A minibinder against a Sigma-70-like protein from Rhodococcus

The target is a Sigma-70-like protein from Rhodococcus; the sequence shown may be one domain of it.

Target sequence: MGRVAAQAAIAKTAQELKERSAALLDSVDPAAPFSMDVAAQTAELFVVMDEATTKVRREIVMVLAGVYTHEELAVVVGMSPWWVGKVLREAGKP

Starting minibinder sequence: EEEEEEDFSEDEEERARRLIKKIKKFFDLLGFRRTLVELLERILKLLDLIEELAEILEEDEEDDEELFEKAKKVTSRWDSIFKKFLSIFKGVA

Here is the predicted structure of the unmutated complex.
Amino acid sequence: MGRVAAQAAIAKTAQELKERSAALLDSVDPAAPFSMDVAAQTAELFVVMDEATTKVRREIVMVLAGVYTHEELAVVVGMSPWWVGKVLREAGKP
Amino acid sequence: EEEEEEDFSEDEEERARRLIKKIKKFFDLLGFRRTLVELLERILKLLDLIEELAEILEEDEEDDEELFEKAKKVTSRWDSIFKKFLSIFKGVA
């Protein structure tokens, strides 16, 4: 997976989530009562953000795999060296 | 549910509003409203950082050090947001 594919995936993900986050923020009025719908939408956004961040971690690991050790990559993405190794094996990299 | 549509949908909205008001009092006690706005603003800033990461990936000059440092910043920011979110919802769940 090259830098072009990584860039495209990350940029698309960020743009979609910015639109969704901005819309939710616009619907939240600090002076008005919160609703369960807003809380549920926020929880859902949080789940999607966590999933997106994991995707970003994977893309960075794959882009930098030949430059840094698994331990260095683990520090960068905030995961274990075991997780980094798993990502690279799933992507077909040694 | 499959019944004719008269004014009963307005009754459902009123019931939902009453339930939301009760739940909202609970969330106001936890300071959730102010925290929710803060979390959303932090998420928007994090997404700006992720866009900057994508710009680094697009550059013709390969600067693996710059990519390394930006990725570390993105990850750190998300971990901070995630921990704050979890601390809020541990008391609710």

Every structure and every effect on binding described here is computed from models, and none of it has been tested in the laboratory.

The first variant carries the swaps A54N, W78D and F82M. A54, on the binder's second helix, rests against target residues I10 and A11. W78, on the third helix, covers F46, M49, D50 and T53 of the target and hydrogen-bonds to D50, while F82, a turn further along, only grazes F46. The modelled interface deteriorates sharply, and the starting design remains the parent sequence. The binder can no longer be placed with confidence, so there are no new contacts to read. A likely contributor is W78D, which gives up a large aromatic surface and puts an acid where the target already has one, D50.

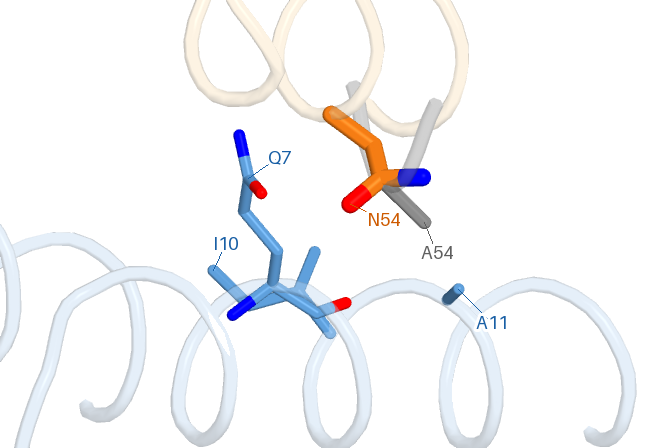
The swap A54N with target residues Q7, I10 and A11; the old side chain is gray, the new one orange and the target's residues blue. Dashes in these pictures mark polar contacts in a single prediction; the discussion ignores those that don't recur across predictions.

The next variant combines K24E, L67E and K72I. K24, on the first helix, lies against the target's P33. L67, on the third helix, sits on I60 and L64, and K72, further along that helix, makes slight contact with V76. This variant is far less likely to bind, by the model, and the parent sequence is kept. Again the pose is too uncertain to give contacts. L67E probably hurts, since it would set a charge among oily target side chains.

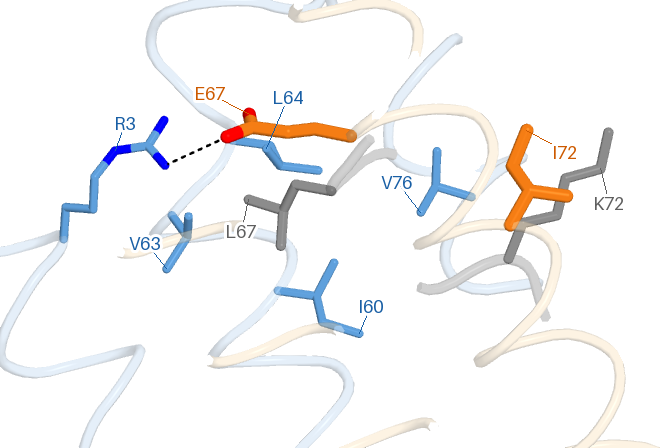
The swaps L67E and K72I, with target residues R3, I60, V63, L64 and V76.

R33Q, D63S and T75I come next. R33, on the second helix, touches the target's P30 and hydrogen-bonds to the backbone of P30 and A32. D63, near the start of the third helix, has no lasting contact, and T75, further along it, touches V77. The variant is superior by the score, and all three swaps pass into the parent sequence. Q33 now lies against V28 and P30, S63 hydrogen-bonds to the target's R3, and I75 reaches R57 as well as V77. The oilier I75 plausibly suits V77, but the gain belongs to the three swaps together.

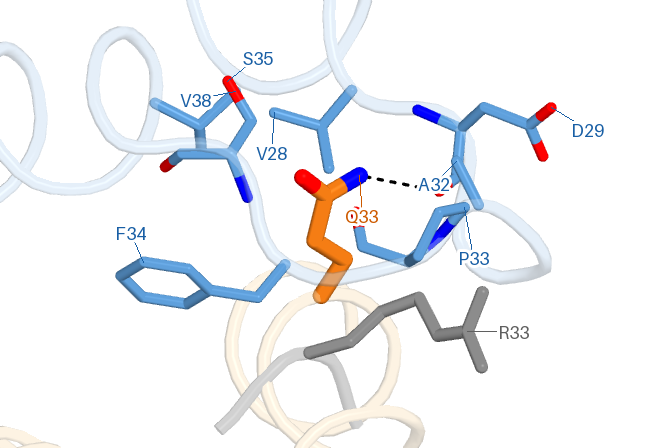
The swap R33Q, with target residues V28, D29, A32, P33, F34, S35 and V38.

L40Y, A54T and V92W follow. L40, in the middle of the second helix, fills a patch formed by the target's S21, L24 and L25; A54 touches A11; V92, in the tail, touches nothing. This one comes out behind in the prediction, so the parent sequence stands. Y40 keeps only L25, whereas T54 actually gains Q7 and I10, and W92 still finds no partner. The binder's D48 also loses its salt bridge with the target's K18. The larger, more polar tyrosine may fit the leucine patch less well.

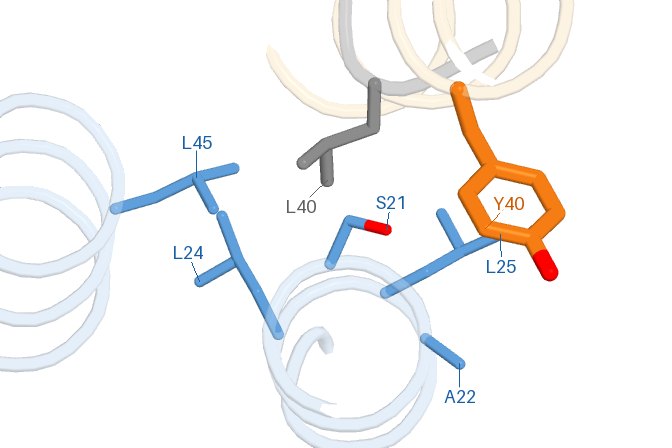
The swap L40Y, with target residues S21, A22, L24, L25 and L45.

Then come E13L, A16I and L47V. E13 and A16, on the first helix, have no lasting contact with the target. L47, on the second, sits against L17 and K18. The modelled interface improves, and these three swaps join the parent sequence. I16 now meets the target's A43, E44 and V47; V47 of the binder keeps L17 and K18 and adds A14; L13 remains without a partner. Nearby, the binder's F8 picks up E44 and V48. New oily surface from I16 is a reasonable explanation, though the swaps are not separated.

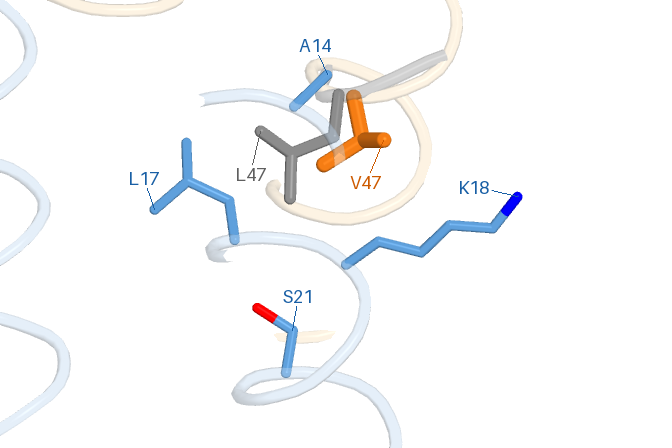
The swap L47V, with target residues A14, L17, K18 and S21.

The next variant has F8E, R34K and R77K. F8, in the loop before the first helix, covers the target's E44 and V48. R34 on the second helix and R77 on the third have no lasting contact. It is predicted to bind more weakly, and the parent sequence is unchanged. E8 touches nothing, K34 only brushes P30, and K77 is still idle. I16 also loses A43 and E44. An acid in place of F8 gives up oily contact and would be unwelcome near the target's E44.

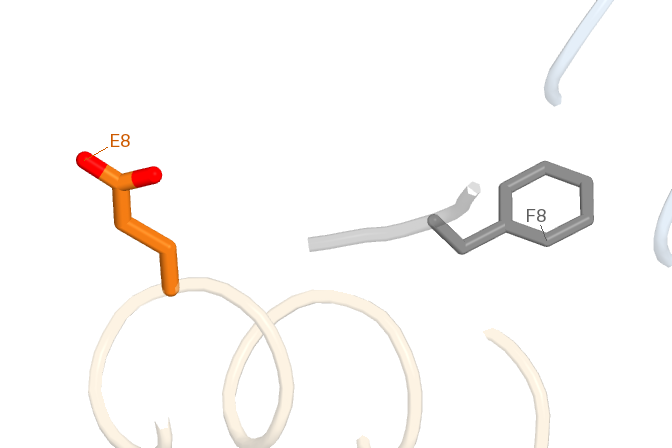
The swap F8E, with the old binder laid onto the new pose; no target residue is close enough to be drawn.

R15K, V47R and F68W are tried together. R15, on the first helix, touches the target's V47 and forms a salt bridge with D50. The binder's V47 lies among A14, L17 and K18, and F68, on the third helix, is surrounded by L64, Y68, E72 and V76. The variant is inferior by the score, and by a wide margin, so nothing is carried forward. No dependable pose remains from which to read contacts. V47R is the plainest suspect, because it places a positive charge near the target's K18.

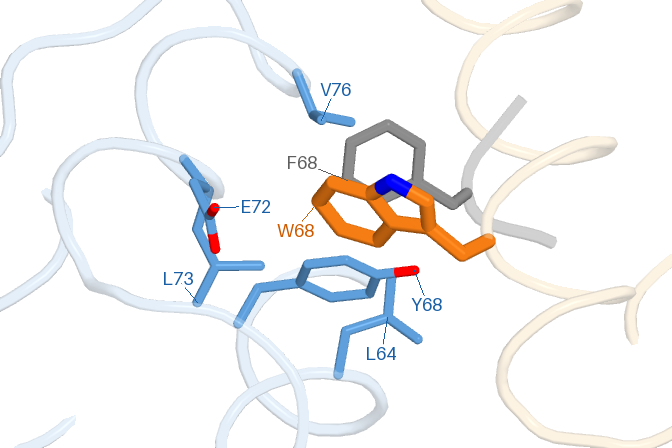
The swap F68W, with target residues L64, Y68, E72, L73 and V76.

Three swaps on the third helix follow: D64G, I81A and F85W. D64 pairs with the target's R3 in a salt bridge and touches V67; I81 skims M49; F85 nestles among T42, L45, F46 and M49. The modelled interface deteriorates, and the parent sequence is retained. G64 cannot make the salt bridge and only grazes L64 and Y68, A81 reaches nothing, and W85 holds on to F46 alone. Losing the charge pair and much of F85's contact together may account for the result.

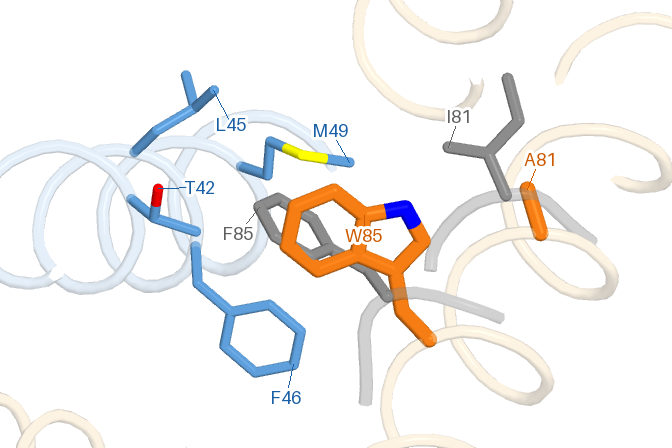
The swaps F85W and I81A, with target residues T42, L45, F46 and M49.

L19A, L40F and F68M come next. L19, on the first helix, rests on the target's A43 and F46, while L40 and F68 hold the S21/L24/L25 and L64/Y68/E72/V76 patches already described. By the model, this variant is much less likely to bind, and the parent sequence stays. A19 touches nothing, F40 keeps only L25, and M68 keeps Y68 and V76. Shortening L19 removes oily surface, a probable part of the loss.

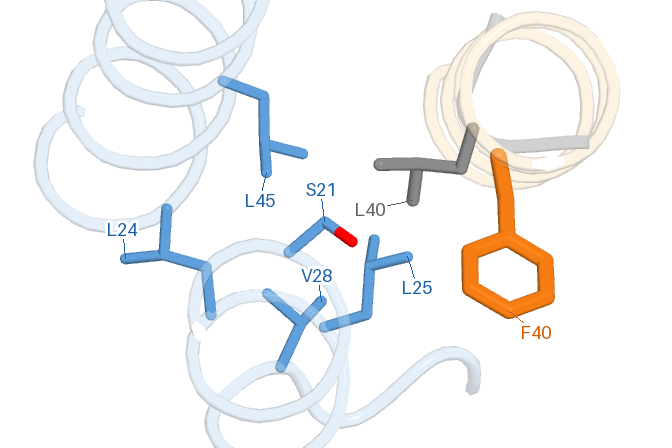
The swap L40F, with target residues S21, L24, L25, V28 and L45.

The next variant holds I23L, L46F and L53I, all exchanges of one oily residue for another. I23, on the first helix, touches the target's A39 and T42; on the second helix, L46 grazes M49 and L53 sits on I10. It comes out far behind in the prediction and is not adopted. L23 has only light contact with F34 and A39, F46 of the binder gains a firmer hold on M49, and I53 merely skims I10, V56 and I60. Weaker contacts at two positions point the right way, but they don't fully explain so large a drop.

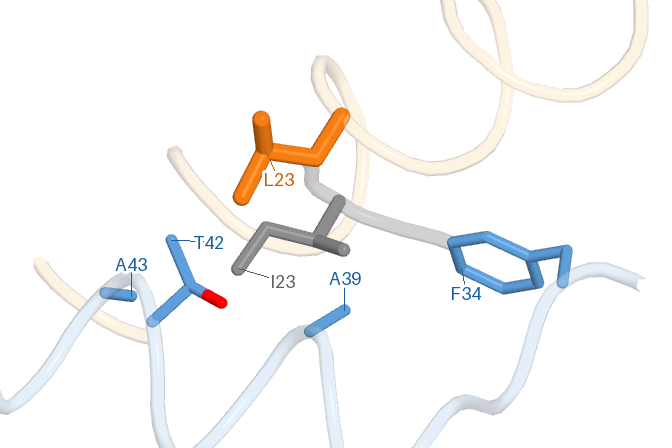
The swap I23L, with target residues F34, A39, T42 and A43.

F27I, L36S and L53M are next. F27, in the loop between the first two helices, covers the target's P33 and F34. L36, on the second helix, meets L24 and V28, and L53 meets I10. The variant is predicted to bind much more weakly, leaving the parent sequence as it was. The whole pose shifts: I27 touches nothing, S36 only grazes V28, F34 and V38, and M53 turns to T53 and V56 of the target. The small, polar serine probably suits the oily L24 and V28 poorly.

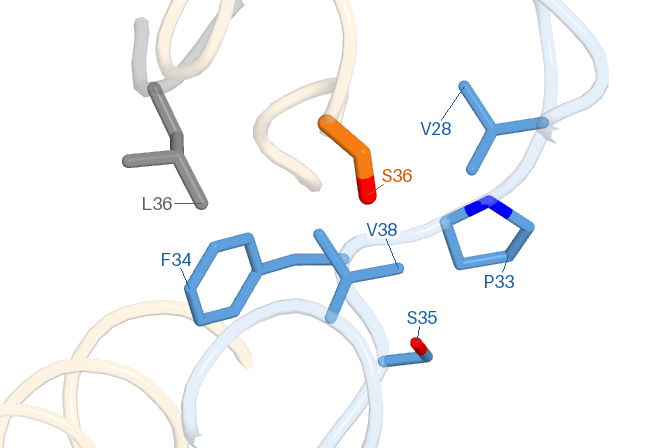
The swap L36S, with the old binder laid onto the new pose and target residues V28, P33, F34, S35 and V38.

K24A, V37E and I43Q follow. K24 lies against the target's F34, V37 on the second helix against L25 and V28, and I43 on the same helix against M49. The modelled interface deteriorates badly, and the parent sequence is kept. A24 retains F34 and adds M36. Q43 gains hydrogen bonds, to S21 and to the backbone of L17, and also touches L45 and M49. E37, however, touches nothing. Taking a charge to an oily patch is the likeliest cost, one that the new hydrogen bonds don't appear to repay.

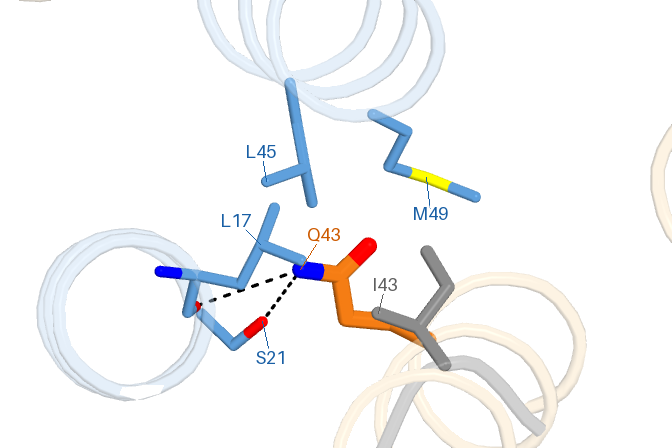
The swap I43Q, with target residues L17, S21, L45 and M49.

R15I, L44H and F85Y make up the next variant. R15 has its salt bridge with the target's D50, L44 on the second helix touches K18 and S21, and F85 has its four partners around F46. This variant is less likely to bind, by the model, so the parent sequence holds. I15 still meets V47 but cannot pair with D50; H44 hydrogen-bonds to S21 and gives up K18; Y85 keeps only F46. The lost charge pair and the thinner contact at position 85 are both plausible causes.

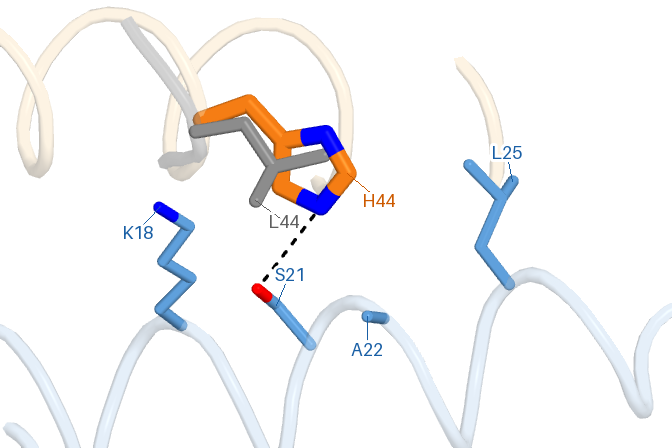
The swap L44H, with target residues K18, S21, A22 and L25.

Next are E6Y, L19K and V47M. E6, in the opening loop, forms a salt bridge with the target's K12, though its charge also lies close to the like charge of E16. L19 sits on A43 and F46, and the binder's V47 on A14, L17 and K18. The variant is inferior by the score, again by a large margin, and is set aside. Y6 and K19 touch nothing, while M47 keeps all three of its partners. Replacing oily L19 with a charged residue is a likely contributor; the contacts give no clear case against M47.

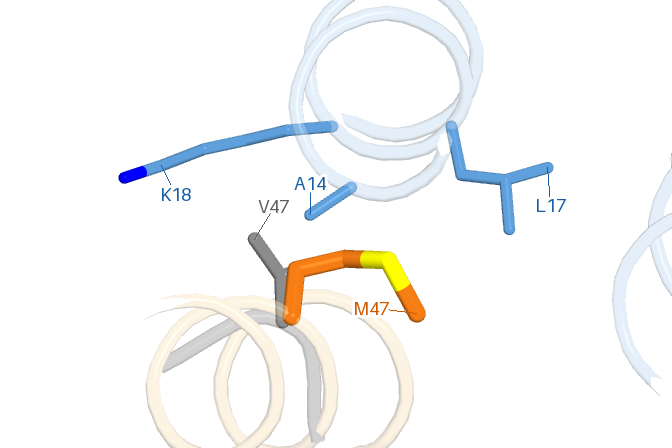
The swap V47M, with target residues A14, L17 and K18.

S63D, D64A and I75H all fall on the third helix. S63 hydrogen-bonds to the target's R3, D64 has its salt bridge with R3, and I75 touches R57, I60 and V77. The variant comes out behind in the prediction, and the parent sequence remains. The pose shifts, and D63 makes no lasting contact. A64 only skims L64, V67 and Y68, while H75 hydrogen-bonds to R57 and touches V77 and G78 but loses I60. With both links to R3 gone, this end of the interface probably has a weaker anchor.

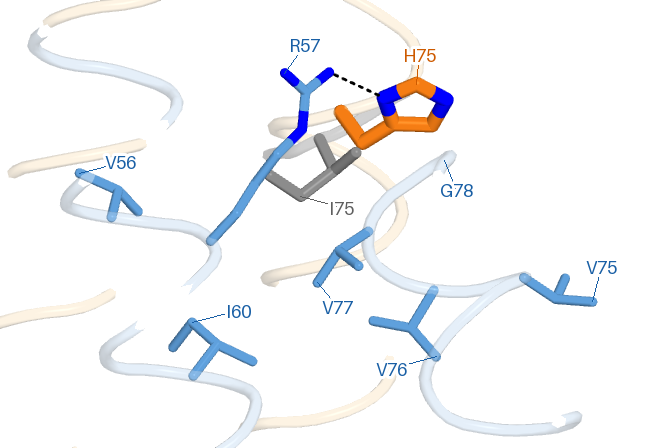
The swap I75H, with target residues V56, R57, I60, V75, V76, V77 and G78.

E6F, L40R and A71V are combined next. E6 has its salt bridge with the target's K12, L40 its place on S21, L24 and L25, and A71, on the third helix, its contact with I60. The variant is predicted to bind far more weakly, and no swap is kept. F6 touches nothing, and V71 still meets I60. R40 gains a salt bridge with the target's D26 but keeps only L25 from the oily patch. The new charge pair apparently doesn't make up for what is lost.

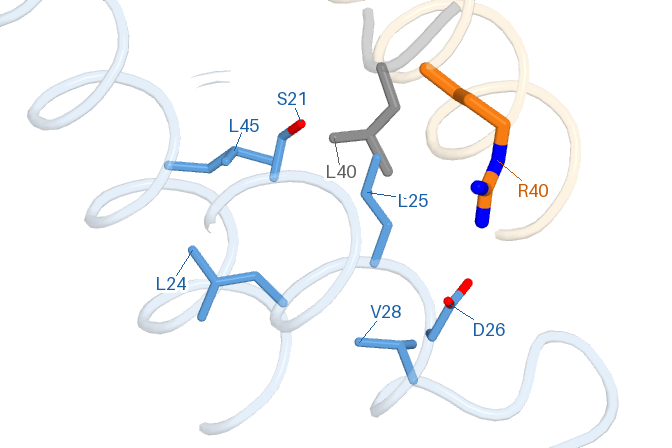
The swap L40R, with target residues S21, L24, L25, D26, V28 and L45.

R15W, F27L and Q33F follow. R15 pairs with the target's D50 and F27 covers P33 and F34. Q33 touches V28 and P30 and hydrogen-bonds to the backbone of D29 and A32. The modelled interface deteriorates, and the parent sequence is unchanged. W15 and L27 touch nothing, and F33 finds V28 and V38 but cannot make the side-chain hydrogen bonds. Losing polar links at two positions is a fair partial explanation.

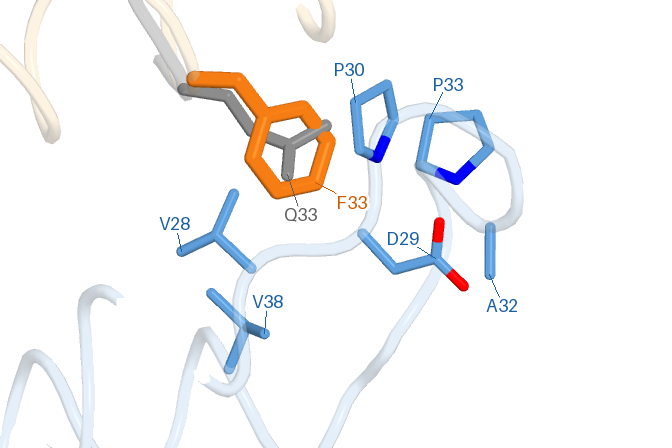
The swap Q33F, with target residues V28, D29, P30, A32, P33 and V38.

The last variant has E12D, K24E and D60S. E12, on the first helix, touches the target's V47 and E51, the latter a like charge; K24 touches F34; D60, in the loop before the third helix, grazes R3. In the prediction it comes out about level with the parent sequence, which is kept. D12 retains V47 and stays close to E51, E24 retains F34, and S60 touches nothing. The mostly preserved contacts fit the small change.

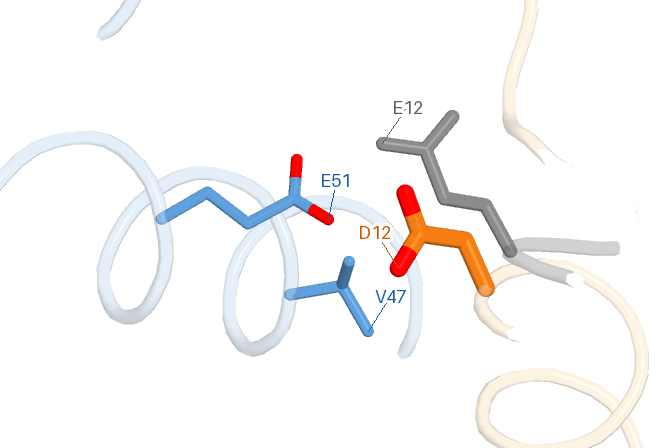
The swap E12D, with target residues V47 and E51.

The overall best is therefore the parent sequence with R33Q, D63S, T75I, E13L, A16I and L47V, predicted to bind far more tightly than the starting design.

Final minibinder sequence: EEEEEEDFSEDELERIRRLIKKIKKFFDLLGFQRTLVELLERILKLVDLIEELAEILEEDEESDEELFEKAKKVISRWDSIFKKFLSIFKGVA

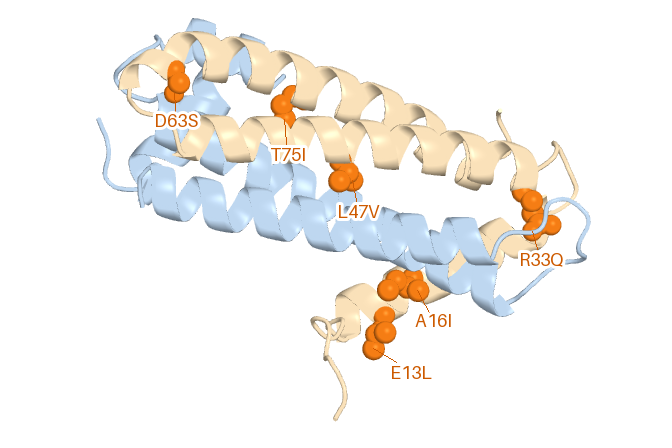
The whole final complex, with the target pale blue, the binder pale orange and the side chains that differ from the start shown as orange spheres.

What the predictions favor is a broad oily interface held at its edges by a few charged and polar links. On the binder's second helix, L36, V37 and L40 cover the target's L24, L25 and V28. Oily side chains look best here: Y, F and R at position 40 all keep only L25 and all fall behind, though always in company. Further along, V47 suits the A14/L17/K18 patch, and L53 should keep its hold on I10, which both I and M loosen.

On the first helix, I16 and L19 should stay oily to meet A43 and its neighbors, and R15 should keep its pairing with D50. In the loops, F8 and F27 earn their places as aromatics; neither I nor L at position 27 keeps its contacts. On the third helix, F68 and F85 seem better left alone, since W and M at 68, and W and Y at 85, all belong to weaker variants. W78 and L67 also look worth keeping. S63 and D64 together serve the target's R3, I75 serves I60 and V77, and Q33 reaches the backbone of D29 and A32.

The main things to avoid are charges facing the leucine patch, acids near D50 or E44, a positive charge near K18, and trading oily contact for a lone hydrogen bond or salt bridge. Position 24 looks more tolerant, since K24E sits in a variant that is level with its parent. Because swaps were always made in threes, these are leanings for single positions, not proofs.